The target is a DUF2188 domain-containing protein from an unclassified Mesorhizobium, possibly just one domain of it.

Target sequence: MKQLQATGTWVLERHGCRIVVNEMPGGDYRYVAKVSLPGETDSIKGKDASEVVQKALMRVEIYGATKL

Starting antibody Fv, numbered sequentially along each chain: VH: QVQLLESGGKLVKPGGSLRLSCAASGFTFSRYHMIWIRQAPGKGLEWISYIRNDGLYKIYADSLMGRFTISRDNAKNSLYLQMNSLRTEDTAVYYCARLKLIINEDGLFVTVLDHWGQGTLVTVSS VL: DIVMTQSPLSLPVTPGEPASISCRSSQSFFELIQVMFLEWYLQKPGQSPQLLIYLASNRFSGVPDRFSGSGSGTDFTLKISRVEAEDAGVYYCMQDLNDKWTFGGGTKVEIK

This is the structural model for those sequences.
């Protein structure tokens, strides 16, 4: 069984949604963000941490704005 | 015209309670997250509390936890702040403000405090 | 807890001259992940605060182009290229991070 091992983990909270970013050296992408929204989870991958976090935040901001 | 109008500020004694209201008009209130911010006389701005547009997620500044309660009534386009166990250091102008989603030229999303009410003065004094 | 430190506390300016205001955050999430949740607000005398700059460098709609913001990490600057009388007031930086909103202490800009 092969599993990538994260070397760093960061947690960001926005509008009660949670973004967890893992640094994954040796994978196809350096950074993976897991976005936890009510009723669903999304995953965003990339080589640039800032870009991955910005995309995760965009997902959360759009959800909050359109929820109602 | 987007309008936010705070009310309920008055003189109260230490240990007392007070409920502030913020009436919203000119926009679909139920789509916006809301914030209370206060400003003591001659001092800077201090964030107090946040409430999500659905009213189900609330956060308070750490120093105020347990004394103040934020709420909203989306059917009445109204935001509230219940203040209990008031202290002299709670003397301030209290603002409500809305969080608006905007997109910059690069396509980045952010939520900003684009509109603030005029404020209501709370004075806590013997 | 995050502390936002502004300097100077007071800034007298001759009309038509430039002004520069600094804001420093005591904490940055940006060590690895650069996201600039830094905003600038102006409170004119007797008025409520108004948004000037968001995302450290983006002017809000209707804000004159003499206002510009810059910086990253923990150090941020607001510049006014040519101060006008209507620019008098107290300027606040603010960091919006992890569902907490932290304001700087303010910089009072006075027109001489």
């Amino acid at each position: 069984m092969k599993q990538l091992q994260a070397t760093g983990t960061w947690v960001l909270e926005r509008h009660g949604c949670r973004i967890v970013v893992n640094e994954m050296p040796g994978g196809d992408y350096r950074y993976v963000a897991k976005v936890s929204l009510p009723g669903e989870t999304d995953s965003i991958k990339g080589k640039d941490a800032s870009e991955v976090v910005q995309k995760a935040l965009m997902r959360v901001e759009i959800y909050g704005a359109t929820k109602l | 015209q987007v309008q936010l109008l705070e009310s309920g500020g008055k003189l109260v004694k230490p240990g007392g309670s007070l409920r502030l209201s913020c009436a919203a008009s000119g926009f679909t209130f139920s789509r916006y997250h809301m914030i209370w911010i206060r400003q003591a006389p001659g001092k800077g701005l201090e964030w107090i509390s946040y409430i999500r547009n659905d009213g189900l997620y609330k956060i308070y500044a750490d120093s105020l936890m347990g004394r103040f309660t934020i709420s909203r009534d989306n059917a009445k386009n109204s935001l509230y702040l219940q203040m209990n166990s008031l202290r002299t250091e709670d003397t301030a102008v209290y603002y409500c403000a809305r969080l608006k989603l905007i997109i910059n030229e690069d396509g980045l999303f952010v939520t900003v405090l684009d509109h603030w009410g005029q404020g209501t003065l709370v004075t806590v004094s013997s | 807890d995050i502390v936002m430190t502004q300097s100077p506390l007071s800034l007298p300016v001759t009309p038509g001259e430039p002004a520069s205001i600094s804001c420093r955050s005591s904490q940055s999430f940006f060590e690895l992940i650069q996201v600039m949740f830094l905003e600038w607000y102006l409170q004119k005398p007797g008025q409520s605060p108004q948004l000037l700059i968001y995302l450290a460098s983006n002017r809000f709609s209707g804000v004159p182009d003499r206002f510009s913001g810059s910086g990253s990490g923990t150090d941020f600057t607001l510049k006014i290229s040519r101060v006008e009388a209507e620019d008098a007031g107290v300027y606040y930086c603010m960091q919006d991070l992890n569902d907490k909103w932290t304001f700087g202490g303010g910089t009072k800009v006075e027109i001489k």

All structures and effects here are computed rather than measured, and come from comparing predicted interfaces.

## Candidate 1: heavy-chain R31E+Y50T+R52I+F109L

The starting design is the first template. Heavy-chain Tyr50 hydrogen-bonds to target His15, while Arg52 lies against that histidine and bonds to its backbone. Heavy-chain Phe109 rests on target Met58, Glu61 and Ile62, and heavy-chain Arg31 grazes target Ala65 and Leu68.

Predicted affinity is far lower, with no reliable binding pose. Disturbing the His15 site and shrinking a hydrophobic contact together may be too much, though no single mutation can be blamed.

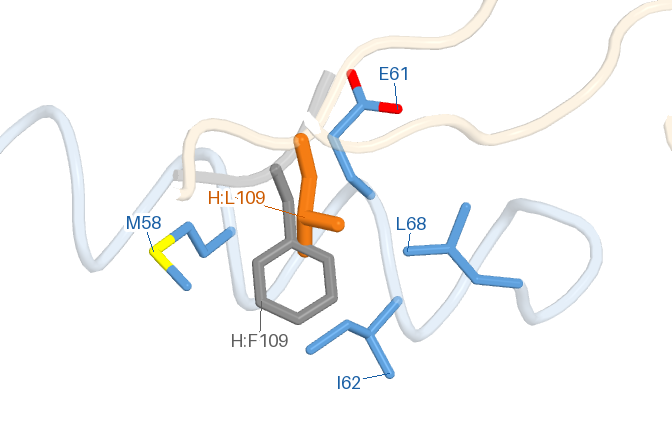
Heavy-chain F109L near target Met58, Glu61, Ile62 and Leu68, with the old side chain gray, the new one orange and the target blue. Here and below, any dashes link polar atoms that lie close in one sampled model; the text counts only contacts that most of the models share.

## Candidate 2: heavy-chain Y57S, light-chain Q34S+D96M

Heavy-chain Tyr57 covers target His15 and Gly16. Light-chain Asp96 forms a salt bridge with target Arg14, and light-chain Gln34 only brushes target Ser50.

This candidate is expected to be a much weaker binder, and cannot be placed confidently on the target. Serine cannot replace a ring's surface, nor methionine a negative charge, so either loss could contribute.

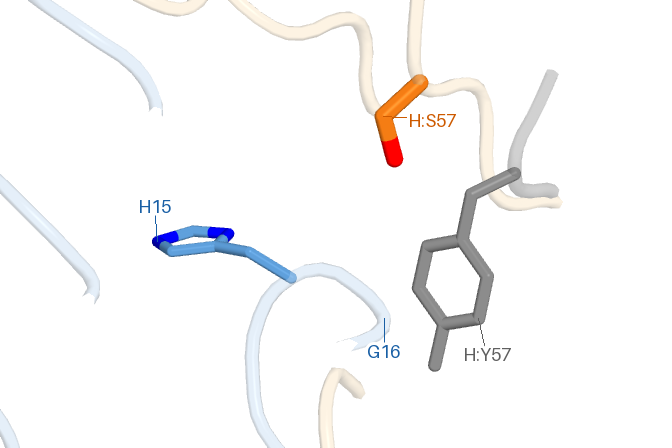
Heavy-chain Y57S beside target His15 and Gly16.

## Candidate 3: light-chain L32G+I33V+L97Y

Light-chain Leu32 contacts target Trp10, Tyr31 and Ala49, and its neighbor Ile33 meets target Ala49, Ser50 and Val53. Light-chain Leu97 just reaches target Leu12.

Predicted affinity is about the same, so the template stays. The pose shifts, leaving light-chain Gly32 with little contact and Val33 against target Val53. Light-chain Tyr97 hydrogen-bonds to target Trp10 and lies against it and Leu12, while light-chain Phe30 and Met36 pick up target Ala49 and Gln54, respectively. These gains plausibly offset the losses.

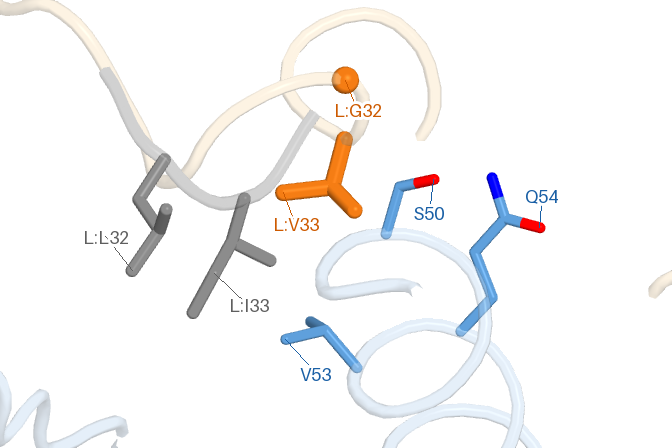
Light-chain I33V and L32G near target Ser50, Val53 and Gln54, with the old binder laid onto the new pose.

## Candidate 4: heavy-chain H33Q

Heavy-chain His33, in CDR-H1, sits against target His15 and Gly64.

With glutamine here, predicted affinity is lower. It keeps both contacts and even adds hydrogen bonds to target His15 and the Gly64 backbone. However, heavy-chain Arg52 no longer lies against target His15, and light-chain Ile33 loses target Ala49. The flat imidazole may organize this site better than a flexible amide does.

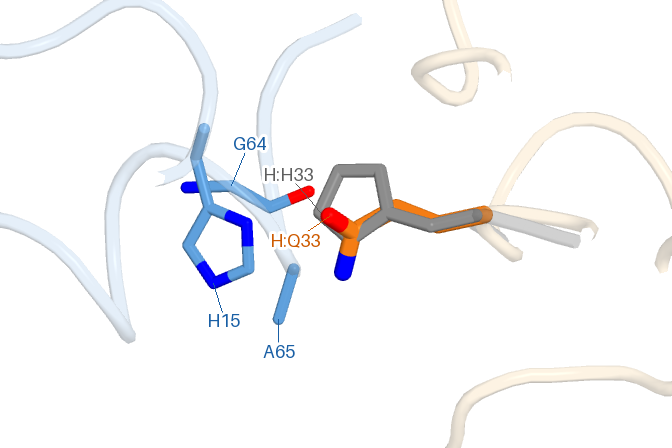
Heavy-chain H33Q with target His15, Gly64 and Ala65.

## Candidate 5: light-chain I33F

Light-chain Ile33, in CDR-L1, lies on the target helix at Ala49, Ser50 and Val53.

The candidate is expected to bind about as well as the template and is set aside. The ring gives up target Ser50 and extends to the strand residues Trp10 and Val21. This hydrophobic patch seems to have room for bulk without rewarding it.

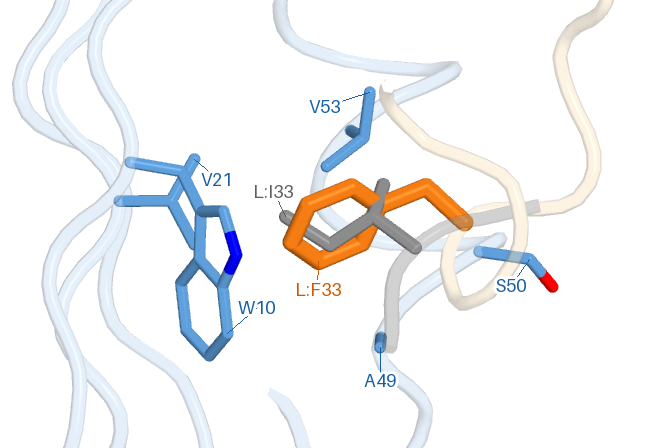
Light-chain I33F among target Trp10, Val21, Ala49, Ser50 and Val53.

## Candidate 6: heavy-chain V110T

Heavy-chain Val110, in CDR-H3, makes only glancing contact with target Glu61.

Threonine gives a higher predicted affinity, and this candidate becomes the template. The new residue merely grazes target Arg14, so its own contacts do not explain the gain. Next door, heavy-chain Phe109 trades target Ile62 for Gln54 and Leu57, while light-chain Phe30 takes over target Trp10 from Leu32. A hydroxyl may suit the charged surroundings better than a methyl group.

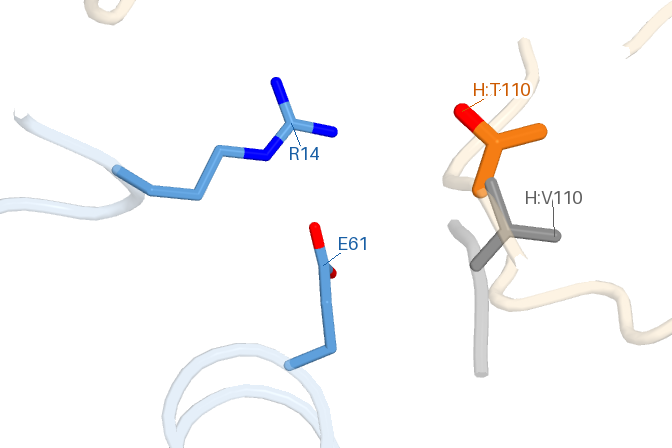
Heavy-chain V110T with target Arg14 and Glu61.

## Candidate 7: heavy-chain T111S

In the new template, heavy-chain Thr111 hydrogen-bonds to target Glu61.

Predicted affinity is essentially unchanged, and threonine stays. Serine makes the same bond, which suggests that the hydroxyl matters more than the methyl group.

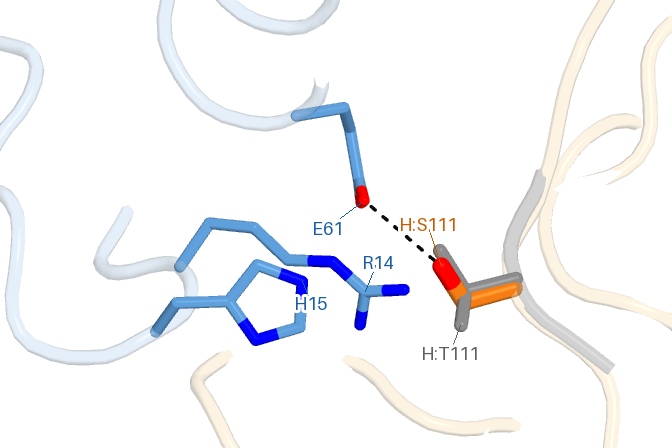
Heavy-chain T111S near target Arg14, His15 and Glu61.

## Candidate 8: light-chain F29Q

Light-chain Phe29 has no consistent contact with the target.

Glutamine leaves predicted affinity about where it was and is not kept. It only skims target Trp10, as fits a position at the rim of the interface.

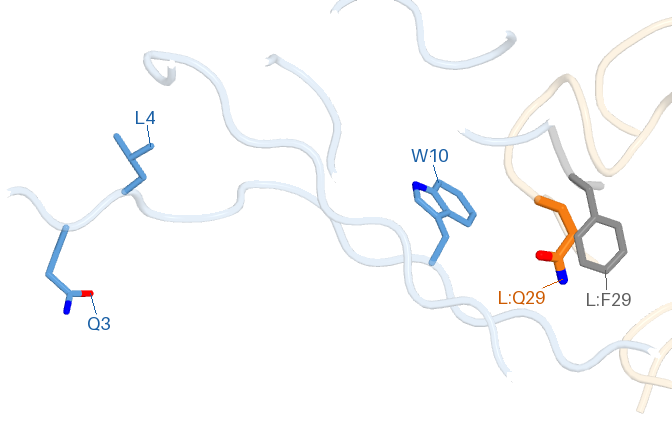
Light-chain F29Q near target Gln3, Leu4 and Trp10.

## Candidate 9: heavy-chain Y50F, light-chain F29L+L32F

Heavy-chain Tyr50 hydrogen-bonds to target His15. Light-chain Leu32 now rests on target Ser50 and Val53, and light-chain Phe29 has no steady partner.

The model expects a weaker binder. Heavy-chain Phe50 still touches target His15 but cannot form the bond, light-chain Phe32 moves to target Trp10, Val21 and Tyr31, and light-chain Leu29 stays clear. In CDR-H3, Thr110 gains a bond to target Arg14, but Thr111 loses its bond to target Glu61 and Phe109 leaves target Gln54 and Leu57. The missing tyrosine hydroxyl and this rearrangement are both plausible causes.

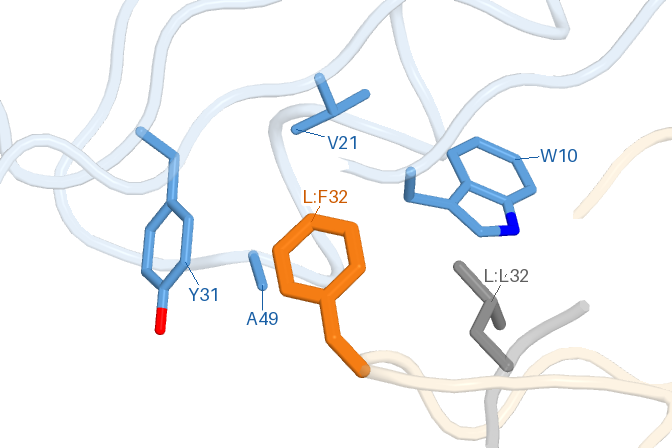
Light-chain L32F with target Trp10, Val21, Tyr31 and Ala49, the old binder laid onto the new pose.

## Candidate 10: heavy-chain R31P+R52H+L108F, light-chain D99L

Heavy-chain Arg52 holds target His15, and light-chain Asp99 lies against target Arg14 while bonding to the backbone of His15 and Gly16. Heavy-chain Leu108 contacts target Gln54, and heavy-chain Arg31 skims target Gly64 and Ala65.

Predicted affinity is much lower, and no dependable pose emerges. Leucine cannot make the aspartate's side-chain bonds, and histidine lacks arginine's reach. The target's His15 loop probably loses support from both chains, although the other mutations may contribute.

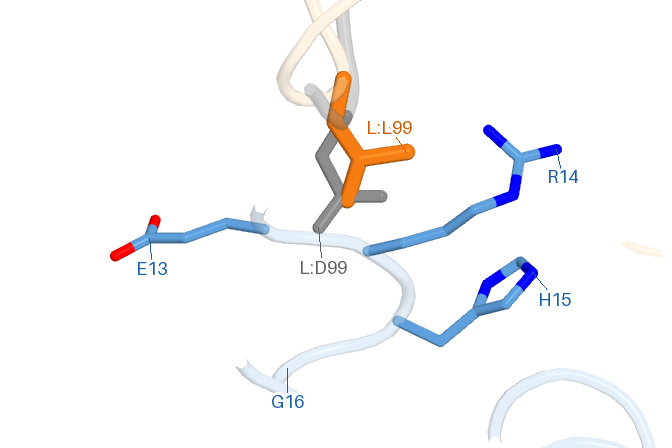
Light-chain D99L beside target Glu13, Arg14, His15 and Gly16.

## Candidate 11: heavy-chain R52Y

Heavy-chain Arg52, in CDR-H2, runs alongside target His15 and hydrogen-bonds to its backbone.

This mutation alone is expected to make a far weaker binder, without a trustworthy pose. Arginine's long, flexible side chain apparently combines packing and hydrogen bonding in a way tyrosine cannot. Its loss could also account for candidates 1 and 10.

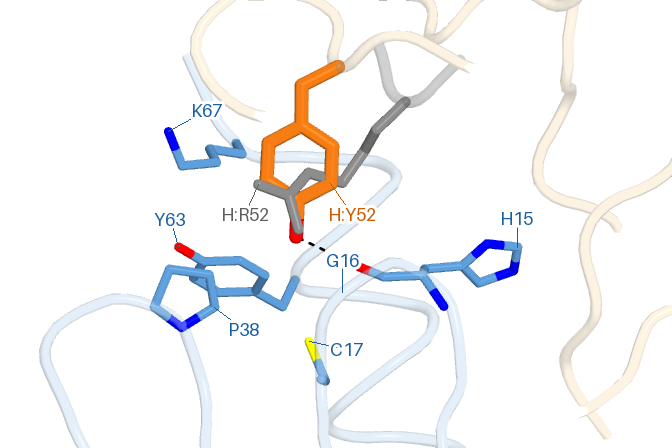
Heavy-chain R52Y near target His15, Gly16, Cys17, Pro38, Tyr63 and Lys67.

## Candidate 12: heavy-chain L101P+F109Y, light-chain I33A+N98Q

Heavy-chain Leu101 touches target Glu61, and heavy-chain Phe109 spans target Gln54, Leu57, Met58 and Glu61. Light-chain Ile33 meets target Val53, while light-chain Asn98 bonds to the target's Glu13 backbone.

Predicted affinity is higher, and all four mutations enter the template. In a shifted pose, heavy-chain Pro101 contacts target Ile62, and heavy-chain Tyr109 covers target Leu57, Met58, Glu61 and Ile62. Light-chain Ala33 fits against target Ser50 and Val53, and light-chain Gln98 reaches target Leu12 and bonds to the Val11 and Glu13 backbone. Heavy-chain Asn53 gains a bond to the target's Tyr63 backbone, and the backbone of heavy-chain Asp106 gains one to target Gln54. Proline may stiffen CDR-H3 in a favorable shape, but the credit belongs to the set.

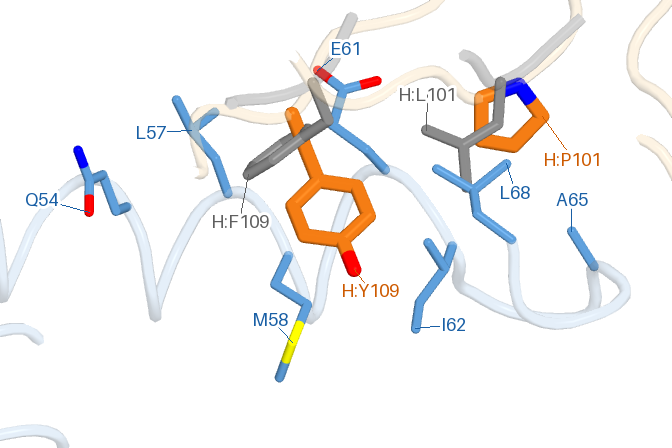
Heavy-chain F109Y and L101P along target Gln54, Leu57, Met58, Glu61, Ile62, Ala65 and Leu68.

## Candidate 13: heavy-chain D106S+L108T, light-chain F29L

Heavy-chain Asp106 bonds to target Gln54 through its backbone, and heavy-chain Leu108 leans on target Gln54 and Leu57. Light-chain Phe29 still lacks a regular contact.

The result is expected to be a stronger binder and replaces the template. Heavy-chain Ser106 keeps the backbone bond, and Thr108 adds a hydrogen bond to target Gln54. Light-chain Leu29 stays off the target, while light-chain Ala33 gains target Ala49 and light-chain Leu97 gains target Leu12. A polar partner for the glutamine is an attractive explanation, though it is not tested alone.

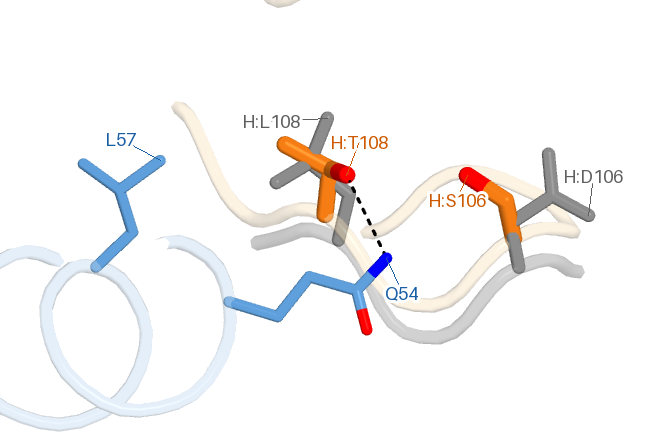
Heavy-chain L108T and D106S with target Gln54 and Leu57.

## Candidate 14: heavy-chain P101I+S106H+Y109F, light-chain A33K

Heavy-chain Pro101 touches target Ile62, Ser106 bonds to target Gln54, and Tyr109 lies along the same target helix from Leu57 to Ile62. Light-chain Ala33 sits against target Ala49, Ser50 and Val53.

Here predicted affinity is sharply lower. The heavy-chain contacts largely survive: Ile101 adds target Glu61, His106 keeps the backbone bond, and Phe109 drops target Leu57. Light-chain Lys33 leaves the helix for target Trp10, while light-chain Phe30 and Leu32 lose target Leu12 and Val21, respectively. A charge in this hydrophobic patch is a likely culprit, but losing the proline could matter too.

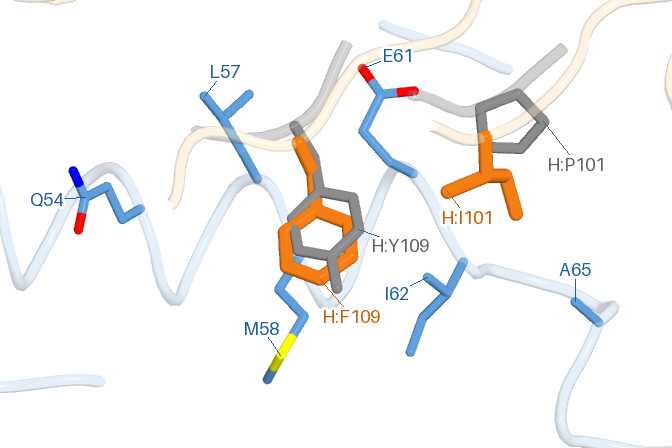
Heavy-chain Y109F and P101I along target Gln54, Leu57, Met58, Glu61, Ile62 and Ala65.

## Candidate 15: heavy-chain I102V+T111S, light-chain A33F+Q98N

Heavy-chain Thr111 now bonds to both target His15 and Glu61, and heavy-chain Ile102 has no stable contact. Light-chain Ala33 meets target Ala49, Ser50 and Val53, while light-chain Gln98 only brushes target Glu13 in this template.

Predicted affinity is little changed, so the template stands. Heavy-chain Ser111 keeps target Glu61 but loses His15, and heavy-chain Val102 remains uninvolved. Light-chain Asn98 bonds to the target's Glu13 backbone. Light-chain Phe33 spreads onto target Trp10, Val21 and Tyr31, but neighboring Phe30 and Leu32 give up contacts, so the ring seems mostly to redistribute the packing.

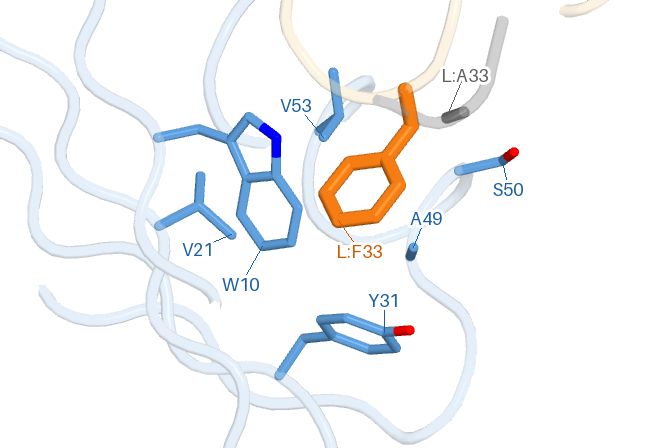
Light-chain A33F among target Trp10, Val21, Tyr31, Ala49, Ser50 and Val53.

## What this target wants

Candidate 13 is the best overall, with a confidently modelled interface and a predicted affinity far higher than the starting design's. It carries heavy-chain L101P+D106S+L108T+F109Y+V110T and light-chain F29L+I33A+N98Q.

Final sequence: VH: QVQLLESGGKLVKPGGSLRLSCAASGFTFSRYHMIWIRQAPGKGLEWISYIRNDGLYKIYADSLMGRFTISRDNAKNSLYLQMNSLRTEDTAVYYCARLKPIINESGTYTTVLDHWGQGTLVTVSS VL: DIVMTQSPLSLPVTPGEPASISCRSSQSLFELAQVMFLEWYLQKPGQSPQLLIYLASNRFSGVPDRFSGSGSGTDFTLKISRVEAEDAGVYYCMQDLQDKWTFGGGTKVEIK

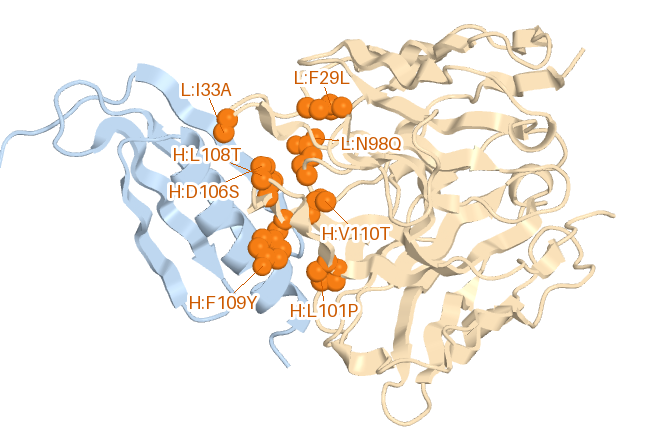
The final complex, with the target pale blue, the binder pale orange and the side chains that differ from the start as orange spheres.

The predictions favor keeping the network around target Arg14, His15 and Gly16. Heavy-chain Arg52 and His33 have the clearest support, since replacing either alone lowers predicted affinity. Heavy-chain Tyr50 and Tyr57 and light-chain Asp96 and Asp99 also look worth keeping, though they were changed only in combinations.

Along the target helix from Gln54 to Ile62, the favored CDR-H3 has an aromatic ring at heavy-chain 109 and proline at 101. Small hydroxyl side chains at heavy-chain 108, 110 and 111 bond to target Gln54, Arg14 and Glu61, respectively. Of these, only Thr110 shows a predicted gain on its own.

The target patch formed by Trp10, Leu12, Val21, Ala49 and Val53 suits nonpolar residues at light-chain 30, 32 and 33, with considerable freedom in size. The predictions argue against stripping polar partners from the target's His15 loop and, more tentatively, against lysine at light-chain 33. Extra bulk or extra hydrogen bonds offer no predicted gain where neighboring contacts are lost in exchange.